The starting design is a 63-residue helical minibinder set against Cmr5, a bacterial protein associated with the CRISPR type III-B/RAMP module.

Target sequence: MNMAQYTNLDIRCAELGRMLAQIQDDKNKPIEEKAINESLAVLEEQGPYAMFLYLRARHNNIAGKAGQHVYEFLKSVFDDKVDNESDILKAIKSLANSDLDDLLFARDLLRTALAYARYHLKAKSEGS

Starting binder: GVSEEDKYILRYAKKAYDEYMAKGEKTKENTYRFLAIANFLANRAKDRDVKEQILDLMEDVLS

Backbone model:
């Protein structure tokens, strides 16, 4: 475990954003910018739990992979406040039951990561 | 005045500091986790005094 990994959480959010932007479904279709934009809107209006329910309902083809990446990220930041079972909805519930401020911080981290993902997808569509 | 967002930032930084200080064993891993959180918050705070308070918490942990 290196110091740079733990001392630069913004870079870790950017790395999560890159991973989210690179998601492909089981048919090798890449995640669309629309899914990221809609996820950001739901995150801001209704919170992280609602956002992942939205992804399952409207973007089921990539929701599992997105949830796994975010679970691993939140586990790394919040450690024992997140259950060892890899389930993003359970992770969000655990944070909400722990402390509302933890849930608010998680939302801020996810907003940051999704903003990076959006920029990655915009860069791909524009070429250079 | 200090914005509502900066008040939250400082509140969360202090909470994370208190949780870190309450740990029985302060490992490299949990120390670096606190420092990462505190650094992220300090960079987002707009108020100078809020930034300085968070940096003071980090300096205390590093001392």
């Amino acid at each position: 475990m290196n110091m740079a990994q733990y001392t630069n959480l913004d870079i870790r959010c950017a790395e999560l954003g890159r991973m989210l932007a690179q998601i492909q479904d089981d048919k090798n279709k890449p995640i669309e910018e629309k899914a990221i934009n809609e996820s950001l809107a739901v995150l801001e209006e209704q919170g992280p739990y609602a956002m992942f329910l939205y992804l399952r309902a409207r973007h089921n083809n990539i929701a599992g992979k997105a949830g796994q990446h975010v679970y691993e990220f939140l586990k790394s930041v919040f450690d024992d406040k997140v259950d060892n079972e890899s389930d993003i909805l359970k992770a969000i519930k655990s944070l909400a039951n722990s402390d509302l401020d933890d849930l608010l911080f998680a939302r801020d981290l996810l907003r940051t990561a999704l903003a990076y993902a959006r920029y990655h997808l915009k860069a791909k569509s524009e070429g250079s | 005045g200090v914005s509502e967002e900066d008040k939250y930032i400082l509140r969360y930084a202090k909470k994370a500091y208190d949780e870190y200080m309450a740990k029985g064993e302060k490992t490299k891993e949990n120390t670096y986790r606190f420092l990462a959180i505190a650094n992220f918050l300090a960079n987002r705070a707009k108020d100078r005094d809020v930034k300085e308070q968070i940096l003071d918490l980090m300096e205390d942990v590093l001392s």

All structures and effects on binding here are computed predictions, plausible but not measured.

The binder's first helix faces an acidic patch formed by the target's Asp99, Asp101 and Asp102. Its second helix covers a hydrophobic surface around target Leu9, Phe105 and Leu109 and reaches the target's N-terminal loop. Each variant is made from, and compared with, the reference, meaning the best design so far.

The first variant is Y12T/K15R/A36D/I37L. Binder Tyr12 and Lys15 engage the acidic patch, while Ala36 touches target Thr7 and Ile37 touches target Phe105. Applied together, the substitutions are predicted to be highly detrimental to binding. No reliable bound arrangement emerges, so contacts cannot tell us which is responsible.

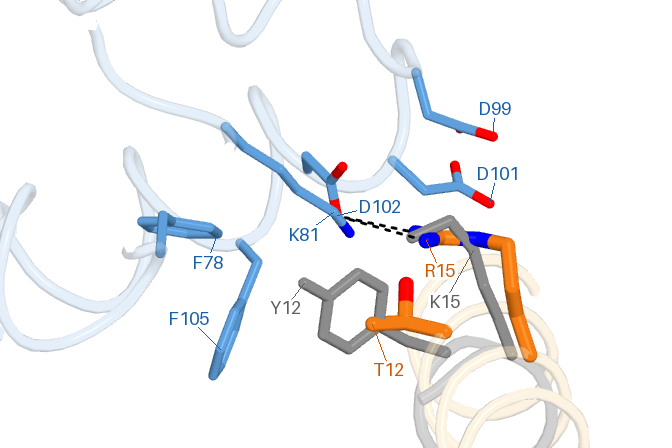
K15R and Y12T near target Lys81, Asp99, Asp101, Asp102 and Phe105, with old side chains in gray, new ones in orange and target residues in blue. The close-ups each come from a single predicted structure, whose polar contacts are dashed; only those that persist from model to model count as bonds in the text.

Y12T alone replaces a ring that lies against target Asp101, Asp102 and Phe105 and hydrogen-bonds to Asp102. This variant shows a large loss in predicted affinity. Threonine keeps only the Phe105 contact, and binder Tyr8 trades its hydrogen bond to the target's Asp101 backbone for one to Asp108. Threonine also has a hydroxyl, but is probably too short to cover the surface or reach Asp102.

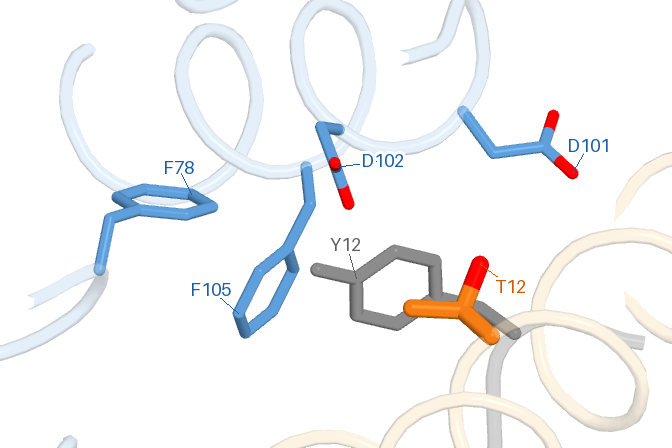
Y12T beside target Phe78, Asp101, Asp102 and Phe105.

R11I replaces an arginine that forms a salt bridge with target Asp101. The binder is now expected to bind less readily. Isoleucine finds no lasting partner, and binder Tyr8 no longer rests against Asp101. The likely cost is the charge pair, which a hydrocarbon cannot supply.

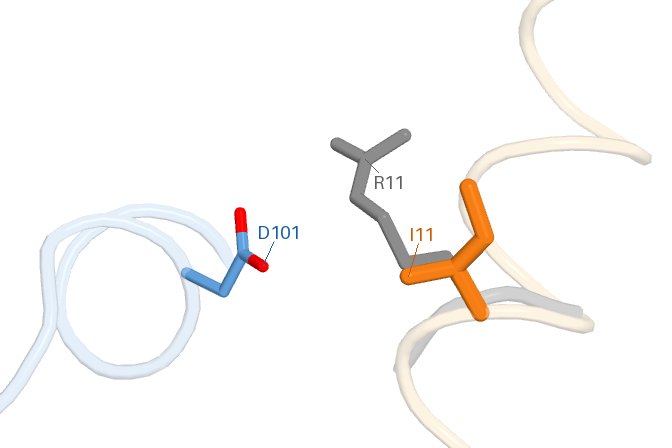
R11I opposite target Asp101.

I37K puts lysine where isoleucine leans on target Phe105. It is predicted to be detrimental to binding. Lysine still touches that ring, but binder Tyr8 loses its hydrogen bond to the target's Asp101 backbone. Shielding a charge from water is costly, which may explain the poorer fit at this hydrophobic spot.

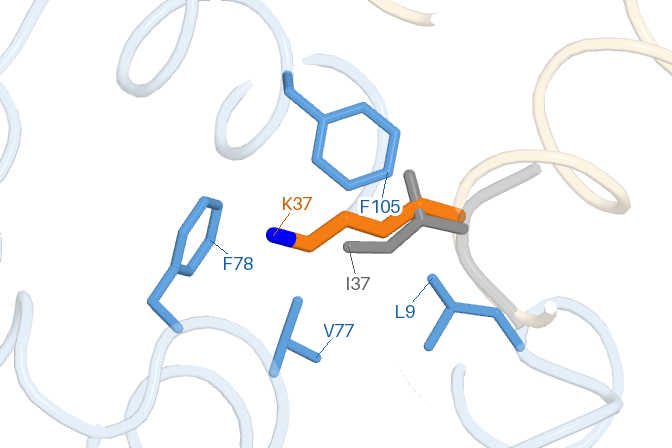
I37K among target Leu9, Val77, Phe78 and Phe105.

R11K/Y12S alters both the salt bridge to target Asp101 and the ring that spans Asp101, Asp102 and Phe105. The computed result is a large loss in affinity. The binder cannot be placed with confidence. Lysine preserves the charge, so the missing ring is the stronger suspect, in line with Y12T.

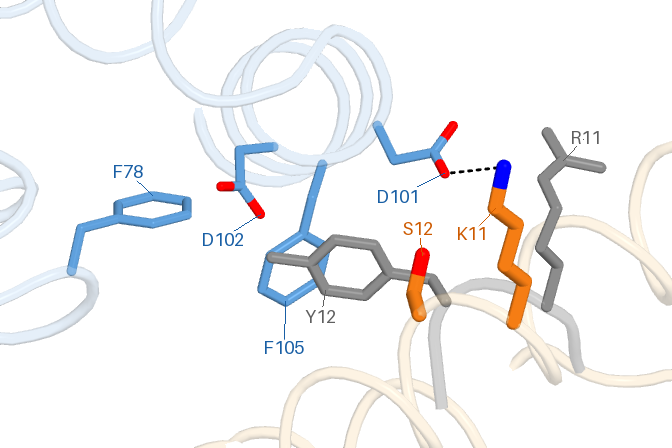
Y12S and R11K near target Asp101, Asp102 and Phe105.

Y12K/E29S/R33M/F40Q changes Tyr12 and part of the second helix. There, Glu29 touches target Tyr6, Arg33 bonds to target Asp79 and the Ser76 backbone, and Phe40 nestles among target Leu9, Asp10, Phe105 and Leu109. So altered, the binder is predicted to bind far less readily. No dependable complex forms in the prediction, and the loss cannot be divided among the substitutions.

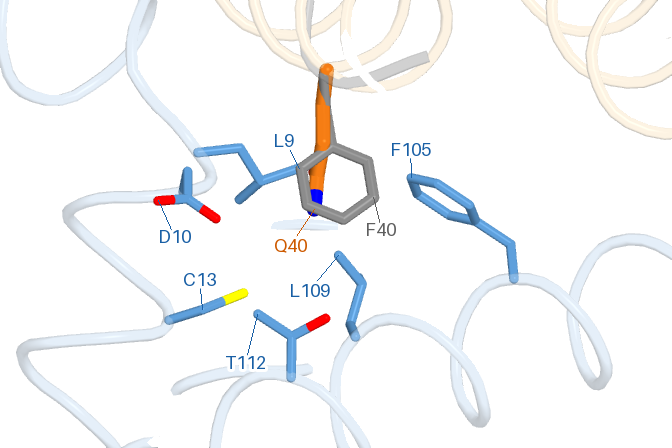
F40Q, with the variant laid onto the reference pose, near target Leu9, Asp10, Phe105 and Leu109.

R11M/Y32W/R33A/F40I replaces the arginines paired with target Asp101 and Asp79, the tyrosine against target Met3 and Tyr6, and the Phe40 ring on the hydrophobic surface. The set is predicted to harm binding severely. Its placement is uncertain, though giving up salt bridges and aromatic packing together is a plausible cause.

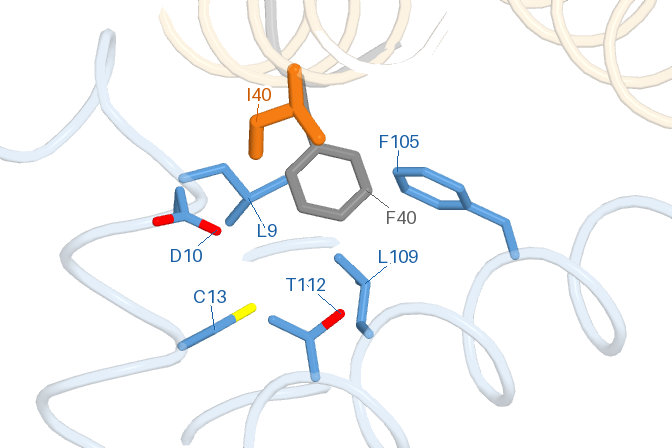
F40I, with the variant laid onto the reference pose, near target Leu9, Phe105 and Leu109.

In K15H/Y32F, the outgoing lysine bridges to target Asp99 and Asp102 while lying near the like-charged Lys81, and the tyrosine contacts target Met3 and Tyr6. Modelled affinity falls sharply. His15 touches Asp99 and hydrogen-bonds to Asp102, Phe32 meets target Met1 and Tyr6, and binder Tyr8 loses its hold on target Asp101. Histidine is mostly uncharged at neutral pH, so the lost salt bridges may matter most, although neither substitution is tested alone.

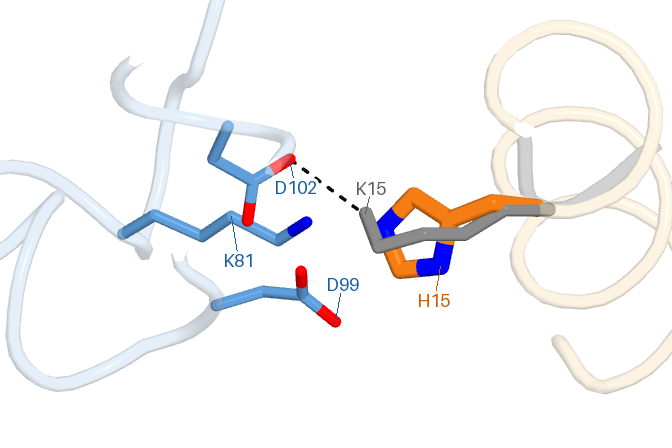
K15H beside target Lys81, Asp99 and Asp102.

Y8K/E29I/Y32F/A36I replaces Tyr8, which lies on target Asp101 and Leu104, along with residues facing target Met3, Tyr6 and Thr7. The binder is expected to bind much less readily. With no trustworthy placement, contacts offer no explanation.

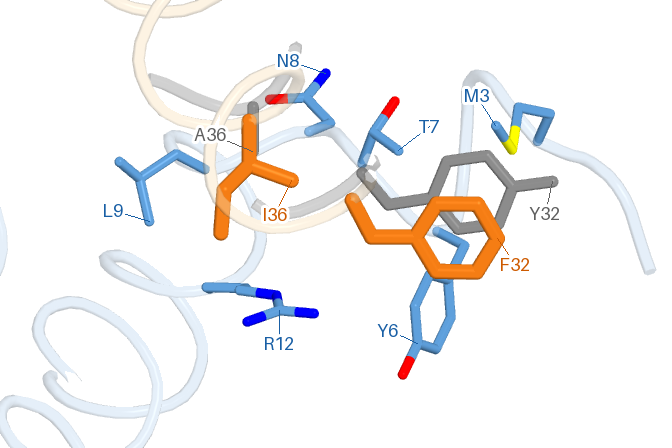
Y32F and A36I near target Met3, Tyr6, Thr7, Asn8 and Leu9.

Y8F removes just the hydroxyl from Tyr8, a residue that also hydrogen-bonds to the target backbone at Asp101 and Phe105. The substitution is predicted to benefit binding, and this variant becomes the reference. Phe8 sits against target Asp101, Leu104 and Phe105 without those bonds. A hydrogen bond at an interface must repay the cost of leaving water, and perhaps these did not.

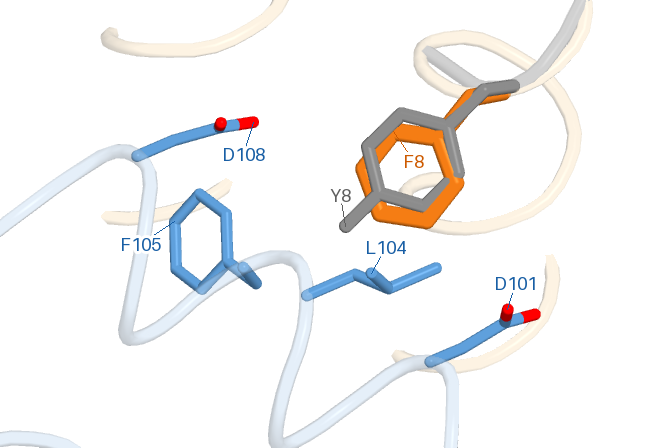
Y8F against target Asp101, Leu104, Phe105 and Asp108.

F8Q/A36L exchanges that ring for an amide and enlarges the alanine beside target Thr7. The prediction is a large loss in affinity. Gln8 makes no stable contact, Leu36 reaches target Thr7, Asn8, Leu9 and Arg12, and binder Arg44 loses its salt bridge to target Asp10. The missing ring may outweigh leucine's new contacts, or leucine may itself crowd the interface.

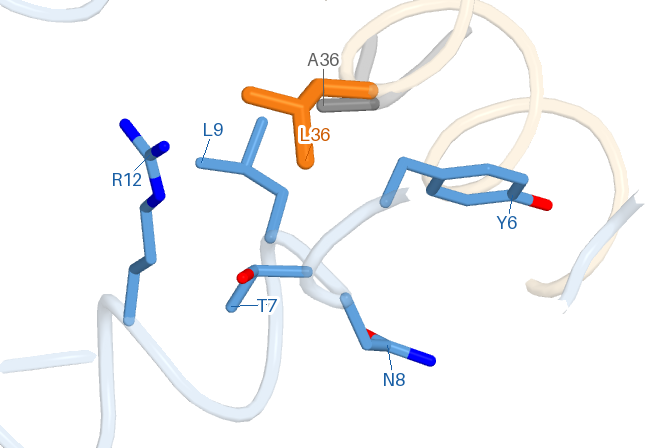
A36L beside target Thr7, Asn8, Leu9 and Arg12.

F40W/L41H changes neighbors that both touch target Phe105, with Phe40 also meeting Leu9, Asp10 and Leu109. The binder is now predicted to bind more readily, and both substitutions join Y8F in the reference. Trp40 keeps the old contacts and adds target Cys13, Asp108 and Thr112, while His41 stays on Phe105. Binder Ala36 gains contact with target Leu9, and binder Arg44 loses a hydrogen bond to Thr112. The larger ring probably fills the space between target helices better, but its effect is not separated from that of His41.

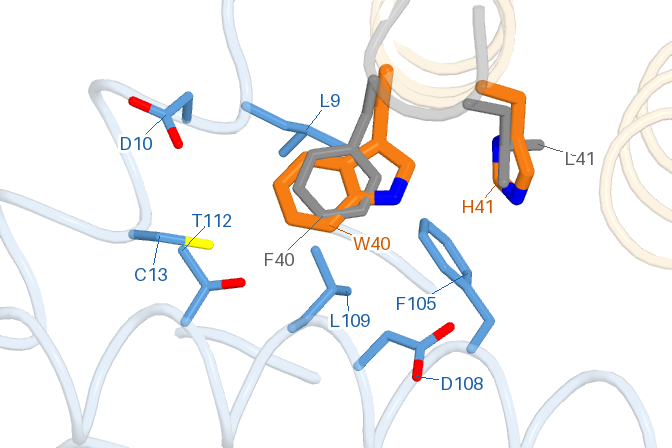
F40W and L41H among target Leu9, Cys13, Phe105, Asp108, Leu109 and Thr112.

D18N/Y32D/E52Q/L62A lies mostly at the periphery. Tyr32 contacts target Met3 and Tyr6, Leu62 grazes Met3, and Asp18 and Glu52 have no regular target partner. The combination is predicted to be beneficial and is carried forward whole as the reference. Asp32 retains Tyr6, the other new residues make no lasting contact, and binder Ala36 leaves target Leu9. These contacts do not explain the gain.

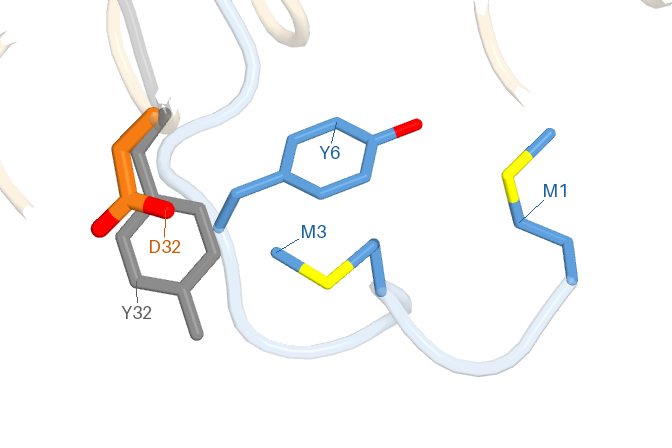
Y32D near target Met1, Met3 and Tyr6.

L55F enlarges a third-helix leucine that only brushes target Met1. The variant shows a loss in computed affinity. Phe55 has no persistent target contact, so the interface gives little explanation; the ring might disturb the binder's own packing.

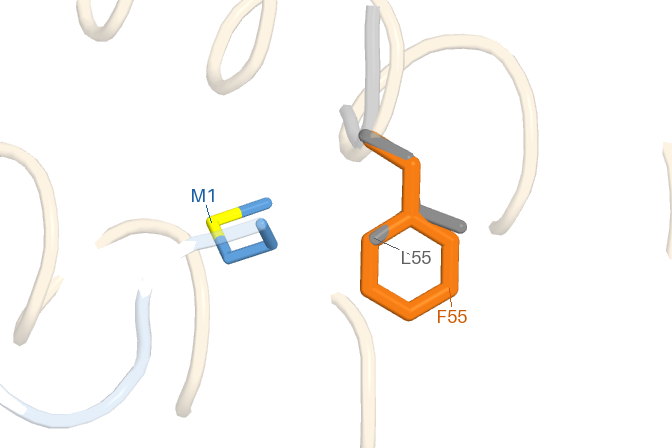
L55F with target Met1.

In E19I/L35E/I37E/A62L, the original Glu19 pairs with target Lys81, Leu35 rests on target Tyr6, Ile37 meets target Val77 and Phe105, and Ala62 has no steady partner. The binder is expected to bind far less readily. No convincing pose results. Placing carboxylates against hydrophobic residues on an already acidic target is a likely problem, as is removing the salt bridge.

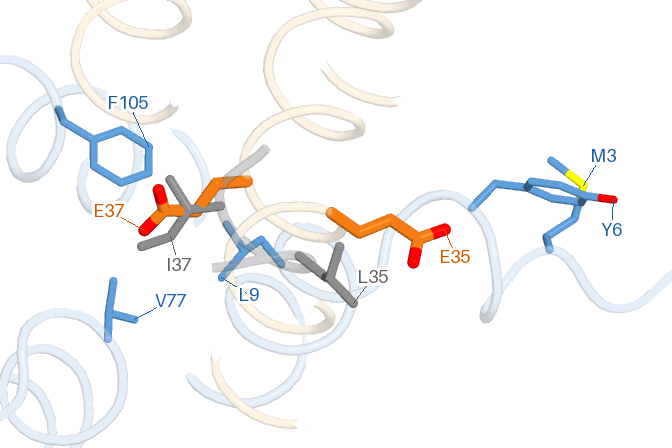
I37E and L35E near target Tyr6, Leu9, Val77 and Phe105.

K15N/N39V replaces the lysine bridging target Asp99 and Asp102 and an asparagine that skims target Tyr6 and Asn8. It is predicted to be strongly detrimental. Asn15 scarcely reaches target Asp99 and Asp101, and binder Ile37 loses target Val77. New contacts, including Val39 with target Met3, apparently do not compensate. As with K15H/Y32F, the result suggests a need for positive charge at position 15.

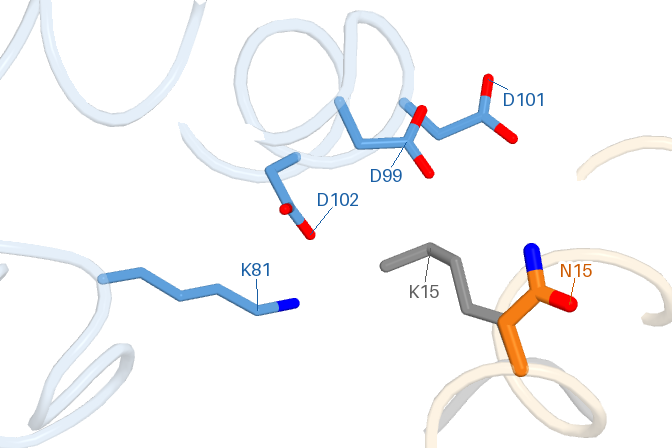
K15N beside target Lys81, Asp99, Asp101 and Asp102.

F8Y/Y12T restores the hydroxyl on the ring beside target Leu104 and shortens the residue bonded to target Asp102. Predicted affinity drops steeply. Tyr8 hydrogen-bonds to target Asp108 and the Phe105 backbone, while Thr12 only grazes target Asp101. Both substitutions probably contribute, since each residue was the poorer choice in an earlier single comparison.

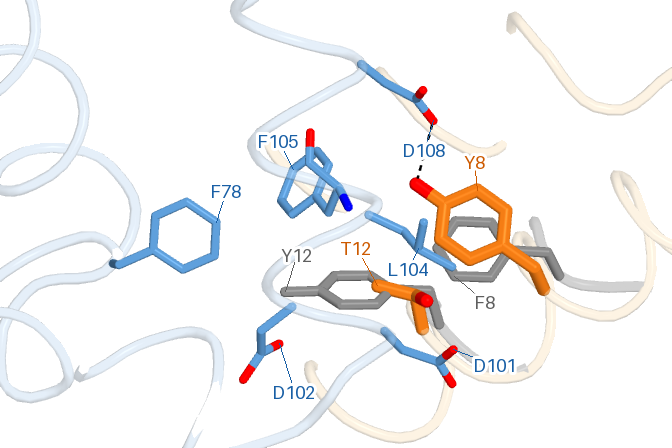
F8Y and Y12T near target Asp101, Asp102, Leu104, Phe105 and Asp108.

The best design overall is Y8F/D18N/Y32D/F40W/L41H/E52Q/L62A, which is predicted to bind far better than the start.

Final binder: GVSEEDKFILRYAKKAYNEYMAKGEKTKENTDRFLAIANWHANRAKDRDVKQQILDLMEDVAS

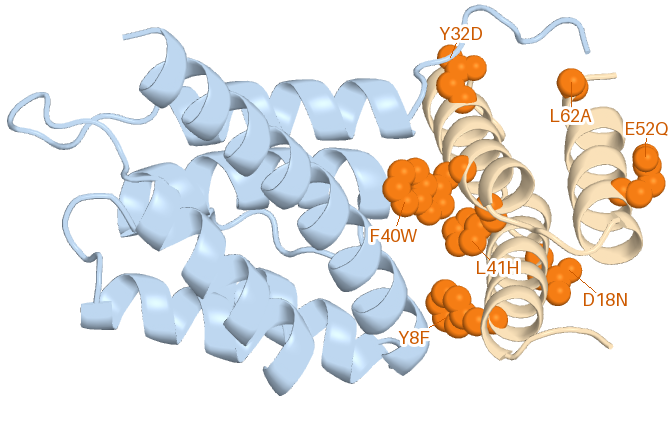
The final complex, with the target in pale blue, the binder in pale orange and the side chains that differ from the start as orange spheres.

Against this target, the predictions favor a binder that surrounds target Phe105 with aromatic and hydrophobic side chains. That means phenylalanine over tyrosine at binder position 8, tyrosine at 12 for both its ring and its bond to target Asp102, isoleucine at 37, and tryptophan at 40, tested only together with histidine at 41. Around this core they favor complementary charges. Binder Arg11 facing target Asp101 has the most direct support, and the best design also keeps Lys15 against target Asp99 and Asp102, Arg33 against target Asp79, and Glu19 against target Lys81. Position 32, at the edge, can do without a ring.

The predictions disfavor shortening Tyr12, making position 11 hydrophobic, putting charge at 37 and placing phenylalanine at 55. With less certainty, because these changes came only in combinations, they also argue against removing the rings at 8 and 40 or the positive charges at 15 and 33.